# Mutating a minibinder against a bacterial ATPase

The surface this binder covers belongs to an ATPase from Pseudomonadota. It is mostly helical and mixes aromatic, aliphatic and charged side chains. Nothing here comes from an experiment: every structure and every effect on binding is a model's prediction.

Target sequence: MRAANLPHCDEAGEPDQRSQQTDAARAAKFPARFDSGDLEWLFAQVFLAAYDTRLEGGADEPVYLPGAPNRILYTRDYFRSALHEVAHWCVAGAERRTREDYGYWYAPDGRDAAQQANFLHVEVAPQALELLFCAACGHDFRVSLDNLSGDAGEDGPFARAVHQEALRRLAMAADQRWVRWMRALSARYRDGAAVTPDCLQAVHSFG

Starting minibinder, 80 residues: MDEYALVLFEILLDELAEVDPELGKKQKELKKILKKAKEDPENKDKYLEQFENVLESSEKISKDRIDKIVERLKEIIEAQ

Co-folded model of the target and the binder:
């Protein structure tokens, strides 16, 4: 019954007090909390031995490069970008992980309407995992549509689909790569507190 | 005890059980060794040597992977 006594998720039902904190007050209390270098270190502890894979920042464009080790490159030092690329990696099957992969996220000339519809269909699963990872960290999450239509908004159909998919995966969770990553994140950022539906609600910015 | 280290130990042990089911059968023994290493850091090298010896009995894990695992365990124990 230890998960029910953890303060990180059950207390998240009181957004007024947390939303009133300023960035300065938060920084004084929890300085430098979300550093992507910490994700790189943690990823190595969980996956380098098992999957011969590293998480690396500093890229201009996200890409997966098979090799020895395999390399998941995320954009610059962005914490959310690192979580996003790990989510895509967790969705990718073993055969896909043998190939260099820029994913649907990469569209240098932007997306037309048909490409955007396909992007949304393939992005529900990885963004649902990213929401779960953000919940494990206590980091705010918003869906990314970043092309022709901009943000989905707080009540957009895509954000709701992502949230429902995250709930479905959480309810059916079994030991696999994304579950191990979610547990490691919670251990690092939330003292090992279980990720619950309330945690998802607390971090997901939608209406 | 540091819940962070314990969770990382549990994740590692689950990984080892997938690599070699015989190590899965030894999971409780391995967990006890790691807990001792964390609780008694003055003797951590002794406990990590015991852990390494159990892994070296496996025909499914290379010496290179075992060395990497032991180095990761040292980092986890020392990151406190």
């Amino acid at each position: 019954m230890r998960a029910a006594n953890l303060p990180h998720c059950d207390e998240a039902g009181e957004p007024d007090q947390r939303s009133q904190q300023t960035d300065a007050a938060r920084a004084a209390k929890f300085p430098a909390r979300f550093d992507s270098g910490d994700l790189e270190w943690l990823f190595a502890q969980v996956f380098l031995a098992a999957y011969d894979t590293r998480l690396e920042g500093g890229a201009d464009e996200p890409v997966y490069l098979p090799g020895a080790p395999n390399r998941i490159l995320y954009t610059r030092d962005y914490f959310r970008s690192a979580l996003h690329e790990v989510a895509h990696w967790c969705v990718a099957g073993a055969e896909r992980r043998t190939r260099e992969d820029y994913g649907y996220w990469y569209a240098p000339d932007g997306r037309d309407a048909a490409q955007q519809a396909n992007f949304l269909h393939v992005e529900v699963a990885p963004q649902a995992l990213e929401l779960l990872f953000c919940a494990a960290c206590g980091h705010d999450f918003r869906v990314s549509l970043d092309n022709l239509s901009g943000d989905a908004g707080e009540d957009g159909p895509f954000a709701r689909a992502v949230h429902q998919e995250a709930l479905r995966r959480l309810a059916m969770a079994a030991d696999q790569r994304w579950v191990r990553w979610m547990r490691a994140l919670s251990a690092r950022y939330r003292d090992g507190a279980a990720v619950t539906p309330d945690c998802l609600q607390a971090v997901h910015s939608f209406g | 005890m540091d819940e962070y280290a314990l969770v990382l130990f549990e994740i590692l042990l689950d990984e080892l059980a997938e690599v070699d089911p015989e190590l899965g059968k030894k999971q409780k023994e391995l967990k006890k060794i790691l807990k001792k290493a964390k609780e008694d850091p003055e003797n951590k090298d002794k406990y990590l040597e015991q852990f390494e010896n159990v892994l070296e009995s496996s025909e499914k894990i290379s010496k290179d992977r075992i060395d990497k695992i032991v180095e990761r365990l040292k980092e986890i124990i020392e990151a406190q």

Each variant mutates the working design, meaning the best binder so far. Mutated positions always belong to the binder.

## R to H at position 72

Q: Is the variant with R to H at position 72 a poorer binder than the starting design?

A: No, it is predicted to be a better one. The starting design has no reliable placement on the target, whereas the variant settles with H72, in the binder's fourth helix, against target A44. The compact ring may suit that small side chain better than a long, charged arginine does. This variant becomes the working design.

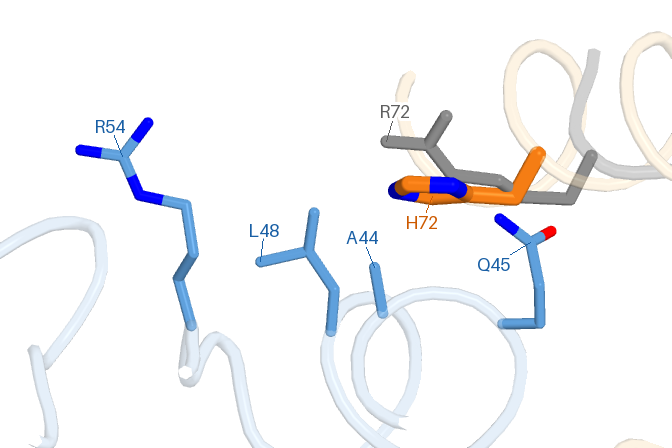
R to H at position 72 near target A44, Q45, L48 and R54, with the old side chain gray, the new one orange and target residues blue. Throughout, dashed lines are the polar contacts of just the one model drawn; a bond that most other predictions lack is treated as absent in the text.

## D to R at position 14

Q: What's the binding verdict on D to R at position 14?

A: Unfavorable: weaker predicted binding. In the binder's first helix, D14 sits near another negative charge, target D175. Arginine forms a salt bridge with that aspartate but approaches the positive target R183, so it may simply trade one repulsion for another. D14 stays.

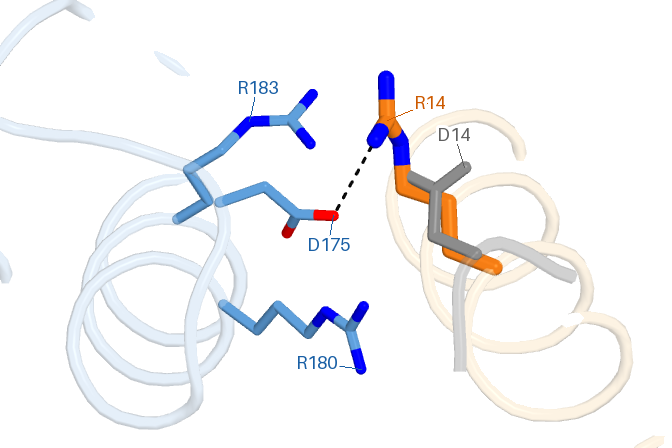
D to R at position 14, with target D175, R180 and R183.

## Y to G at position 4

Q: Does Y to G at position 4 compromise recognition of the target?

A: Yes, predicted recognition suffers badly. Y4, early in the first helix, rests against target W41, L42, A187 and R188. With glycine, the binder has no dependable pose. Removing the ring probably empties this patch, and glycine may also loosen the helix. The mutation is dropped.

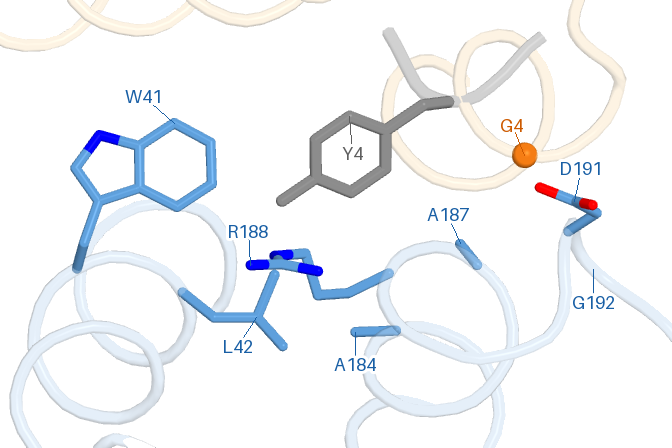
Y to G at position 4, with target W41, L42, A187 and R188.

## E to Q at position 15 and R to L at position 65

Q: Should we expect E to Q at position 15, with R to L at position 65, to keep, gain or lose binding?

A: It is expected to lose a great deal. Binder E15 touches target A50 and forms a salt bridge with target R180, while binder R65, in the fourth helix, hydrogen-bonds to the backbone of target A49. The variant removes both charges and cannot be placed with confidence. This result alone cannot separate the mutations, and the working design is unchanged.

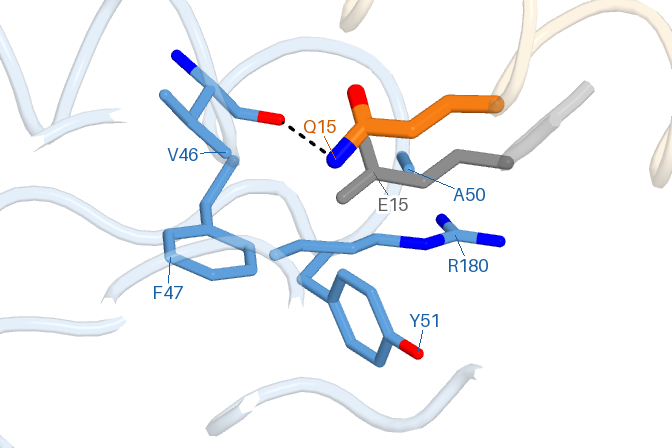
E to Q at position 15, with target A50, Y51 and R180.

## Y to F at position 4 and R to L at position 65

Q: Does Y to F at position 4, with R to L at position 65, make a poorer binder than the working design?

A: No, the model predicts a better one. F4 meets the same target residues as tyrosine, suggesting that the hydroxyl is dispensable. L65 gives up the backbone hydrogen bond but still leans on target A49. Both mutations are carried forward, though neither can take sole credit. Since leucine is tolerated here, glutamine at position 15 looks the likelier cause of the previous loss.

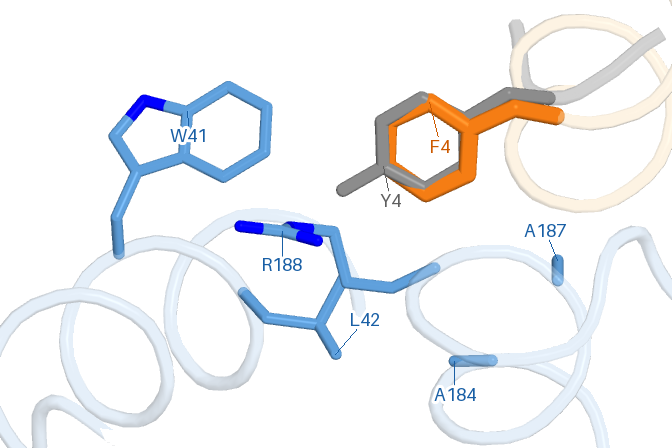
Y to F at position 4, with target W41, L42, A187 and R188.

## I to L at position 11 and L to M at position 12

Q: What's the verdict on I to L at position 11 together with L to M at position 12?

A: Favorable: much stronger predicted binding. Midway along the first helix, L11 keeps isoleucine's contacts with target V46, R180 and A184 and adds R183. Where L12 only grazes target A49, M12 lies against both V46 and A49.

The binder also shifts. Its L8 gains target Q45 and A184, and its D14 reaches target R180. In exchange, binder F4 leaves target L42, binder V7 leaves target A187, and binder E10 loses a salt bridge with target R183. The reshaped side chains may let the helix seat more snugly, although their separate contributions are unknown. Both join the working design.

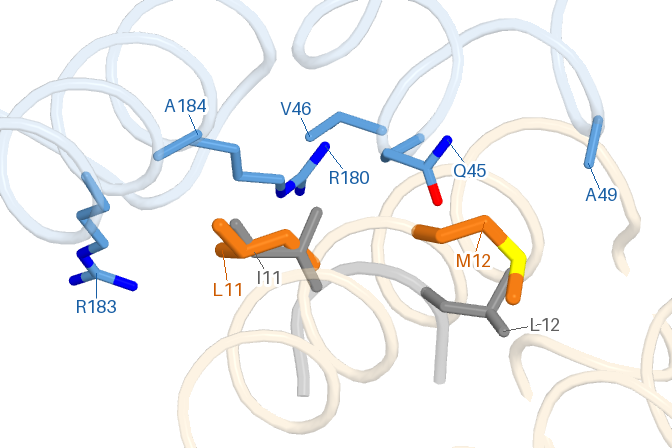
I to L at position 11 and L to M at position 12, with target V46, A49, R180, R183 and A184.

## L to F at position 11 and M to F at position 12

Q: Do L to F at position 11 and M to F at position 12 compromise recognition?

A: Yes, severely, according to the model. L11 and M12 both rest on target V46, but the variant adopts a different pose, with F11 on target V91 and F12 on target M172. The pair of rigid rings may be too bulky for the original site. Neither is kept.

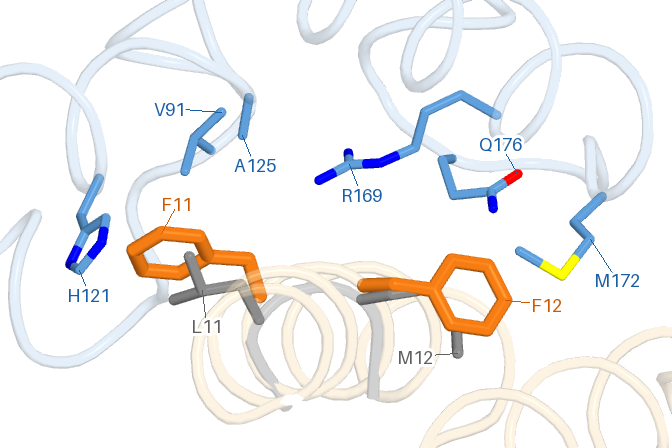
L to F at position 11 and M to F at position 12 near target V91 and M172, with the old binder overlaid on the new pose.

## E to K at position 15 and E to D at position 18

Q: Is a variant with E to K at position 15 and E to D at position 18 likely to keep, gain or lose binding?

A: A large loss is predicted. Both glutamates form salt bridges with target R180, and binder E15 also touches target F47 and hydrogen-bonds to target Y51. The variant has no settled pose. Lysine plausibly repels the arginine, and the shorter aspartate may not reach it, but the effects are not separated. Both glutamates stay.

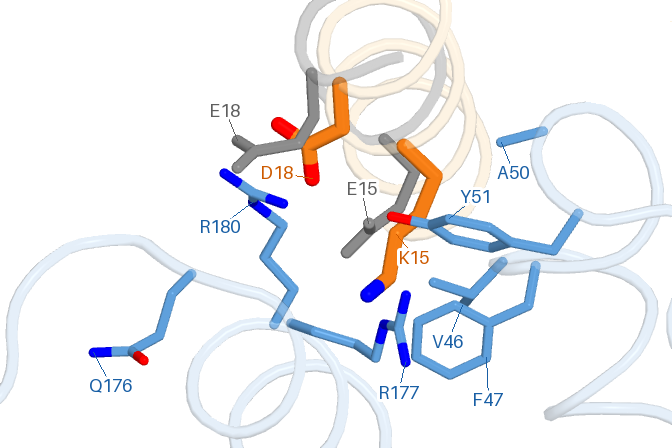
E to K at position 15 and E to D at position 18, overlaid on the earlier pose near target F47, Y51 and R180.

## L to Y at position 11

Q: Is the variant with L to Y at position 11 a poorer binder?

A: Yes, far poorer in the prediction. Leucine sits among target V46, R180, R183 and A184, whereas tyrosine meets target V91 and A125 in a shifted pose. Binder F4 loses target A187, and binder L8 loses target W41 and Q45. An aromatic ring at position 11 seems too large for this seat, so L11 remains.

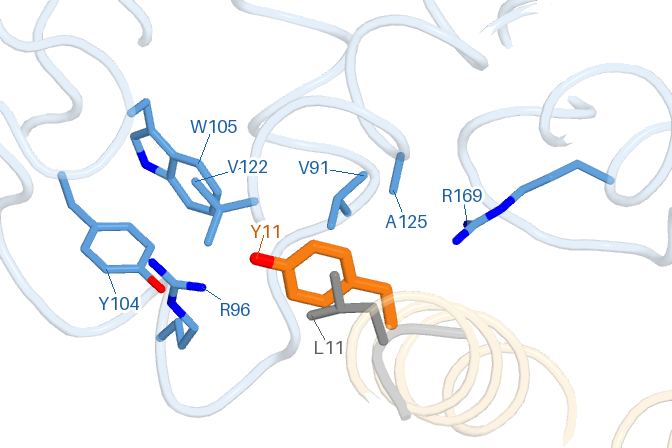
L to Y at position 11 near target V91 and A125, with the old binder overlaid on the new pose.

## L to F at position 8 and Q to N at position 80

Q: What's the binding verdict on L to F at position 8 plus Q to N at position 80?

A: Unfavorable: much weaker computed binding. Binder L8 nestles among target W41, L42, Q45 and A184, while Q80, at the binder's tail, makes no lasting contact. The variant finds no reliable placement. Crowding by phenylalanine is the likelier explanation, though it is not tested alone. Both mutations are dropped.

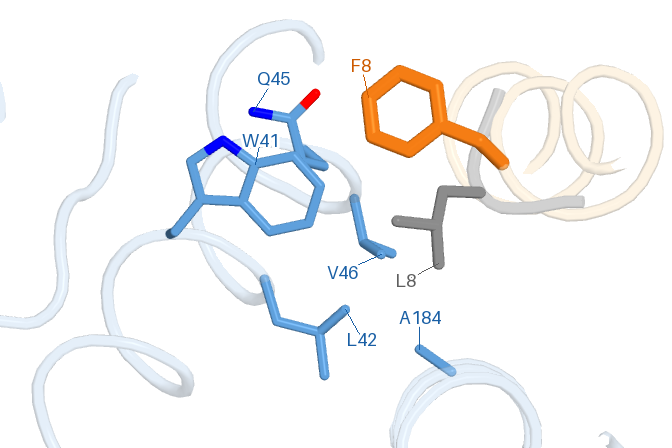
L to F at position 8, overlaid on the earlier pose near target W41, L42, Q45 and A184.

## L to N at position 16

Q: Does L to N at position 16 compromise recognition of the target?

A: Yes, modelled recognition falls sharply. L16 covers target A49 and A50, and with asparagine the binder's position becomes uncertain. Alanine methyl groups offer a polar amide little, and asparagine is also a poor helix former. Either could contribute, and leucine is retained.

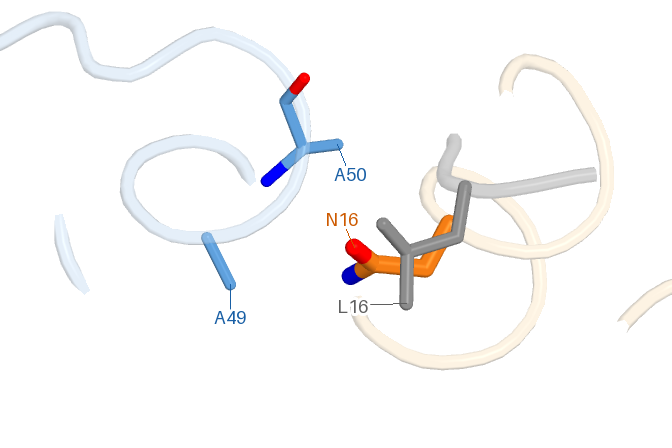
L to N at position 16, with target A49 and A50.

## M to V at position 12 and V to F at position 19

Q: Would M to V at position 12, with V to F at position 19, keep, gain or lose binding?

A: It is predicted to lose heavily. M12 spans target V46 and A49, and V19 touches target A50 and Y51. No convincing pose emerges for the variant. Valine may be too short at one site, or phenylalanine too large at the other. The working design stands.

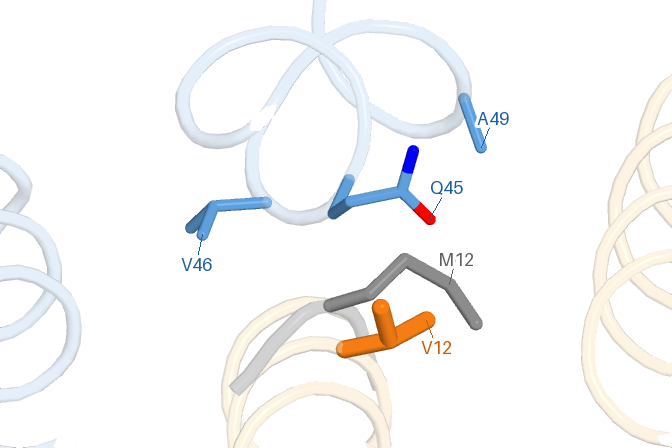
M to V at position 12, with target Q45, V46 and A49.

## L to H at position 8

Q: Does L to H at position 8 give a poorer binder than the working design?

A: Yes, it is expected to bind far more weakly. Leucine occupies the largely nonpolar patch around target W41 and L42. Histidine lands elsewhere in a different pose, hydrogen-bonding to the backbone of target H121 and touching target V124, A125 and E165. A polar ring probably fits the original patch poorly, so L8 stays.

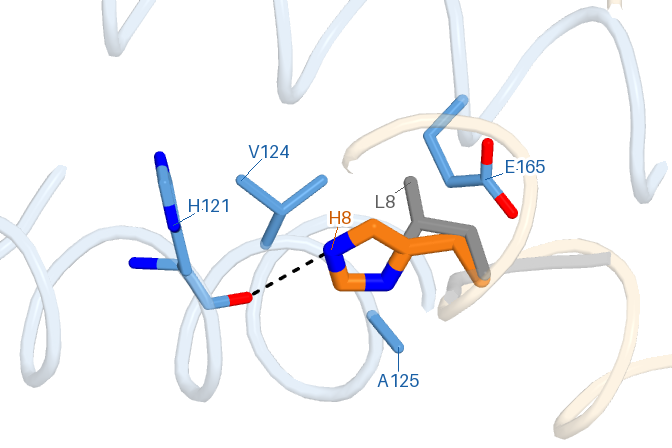
L to H at position 8 near target H121, V124, A125 and E165, with the old binder overlaid on the new pose.

## M to L at position 12 and V to M at position 19

Q: What's the verdict on M to L at position 12 combined with V to M at position 19?

A: Unfavorable: far weaker predicted binding. The working design holds M12 against target V46 and A49, and V19 against target A50 and Y51, but the variant has no trustworthy pose. Earlier designs dock with leucine at position 12, so the longer residue at 19, or the combination, may be responsible. The contacts do not settle this, and neither mutation is kept.

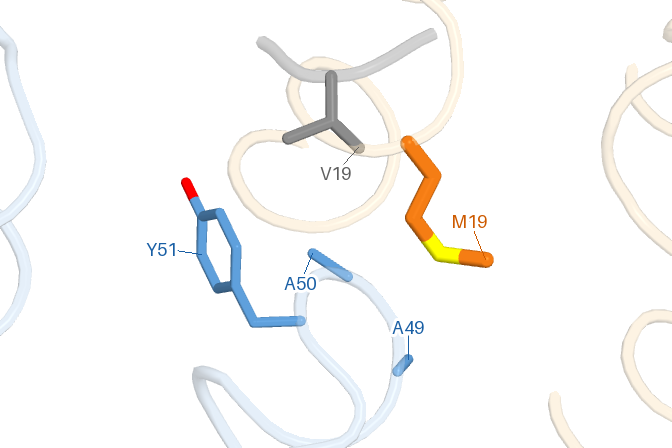
V to M at position 19, overlaid on the earlier pose near target A49, A50 and Y51.

## L to R at position 16 and Q to D at position 80

Q: Is recognition compromised by L to R at position 16 and Q to D at position 80?

A: Yes, it is predicted to weaken. R16 exchanges leucine's contacts with target A49 and A50 for a hydrogen bond to the A49 backbone. Binder L65 also leaves that alanine, while binder E18 gains packing against target R180. Position 80 still has no stable partner, so lost nonpolar contact is the more plausible cause. The variant is set aside.

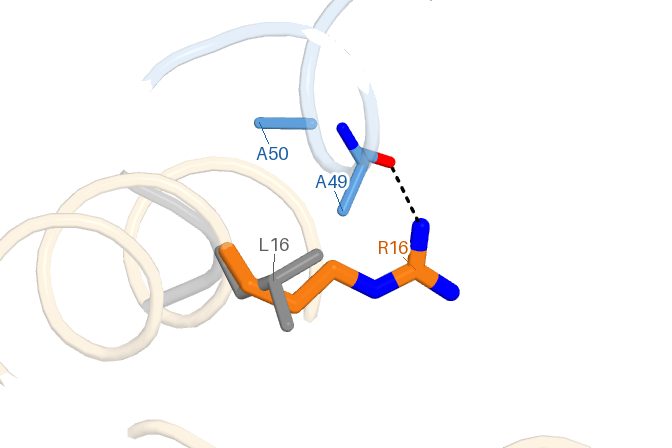
L to R at position 16, with target A49 and A50.

## L to V at position 16 and E to I at position 18

Q: Is L to V at position 16, with E to I at position 18, expected to keep, gain or lose binding?

A: It is expected to lose binding. V16 still covers target A49 and A50, but I18 only brushes target D175 and R180, giving up glutamate's salt bridge. Binder H72 gains a hydrogen bond to target Q45, and binder D14 no longer lies close to target D175. The missing bridge may outweigh these changes, though valine's weaker helix preference could also matter. Neither mutation is adopted.

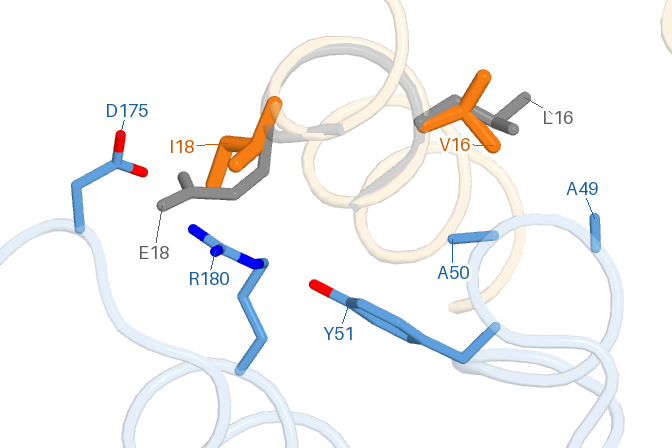
L to V at position 16 and E to I at position 18, with target A49, A50, D175 and R180.

## The resulting design and what the target wants

The best design overall carries Y to F at position 4, I to L at position 11, L to M at position 12, R to L at position 65 and R to H at position 72. It is predicted to bind far better than the starting design, with a confidently modelled interface.

Its sequence: MDEFALVLFELMLDELAEVDPELGKKQKELKKILKKAKEDPENKDKYLEQFENVLESSEKISKDLIDKIVEHLKEIIEAQ

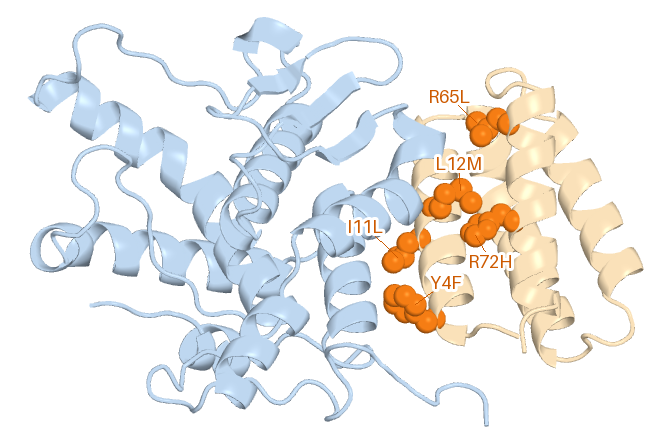
The whole final complex, with the target pale blue, the binder pale orange and side chains that differ from the start as orange spheres.

The predictions favor an interface carried by the binder's first helix, with nonpolar side chains of closely matched size. They favor an aromatic ring at position 4 against target W41, A187 and R188, leucines at 8 and 11 around target A184, and methionine at 12 across target V46 and A49. Leucine at 16 and valine at 19 cover target A49 through Y51, supported by leucine at 65 from the fourth helix. Beside this nonpolar strip, glutamates at 15 and 18 pair with target R180. Histidine is preferred to arginine at 72, although it makes no steady contact in the final complex. The preferences at 12, 15, 18, 19 and 65 rest on paired mutations and are less certain.

The predictions argue against glycine at 4, rings at 8 or 11, polar residues at 16 and giving up the acidic partners of target R180. They also disfavor arginine at 14, where a new salt bridge comes with a like charge nearby. On this surface, an added polar contact is no assurance of stronger predicted binding, and preserving the fit of the nonpolar face appears to come first.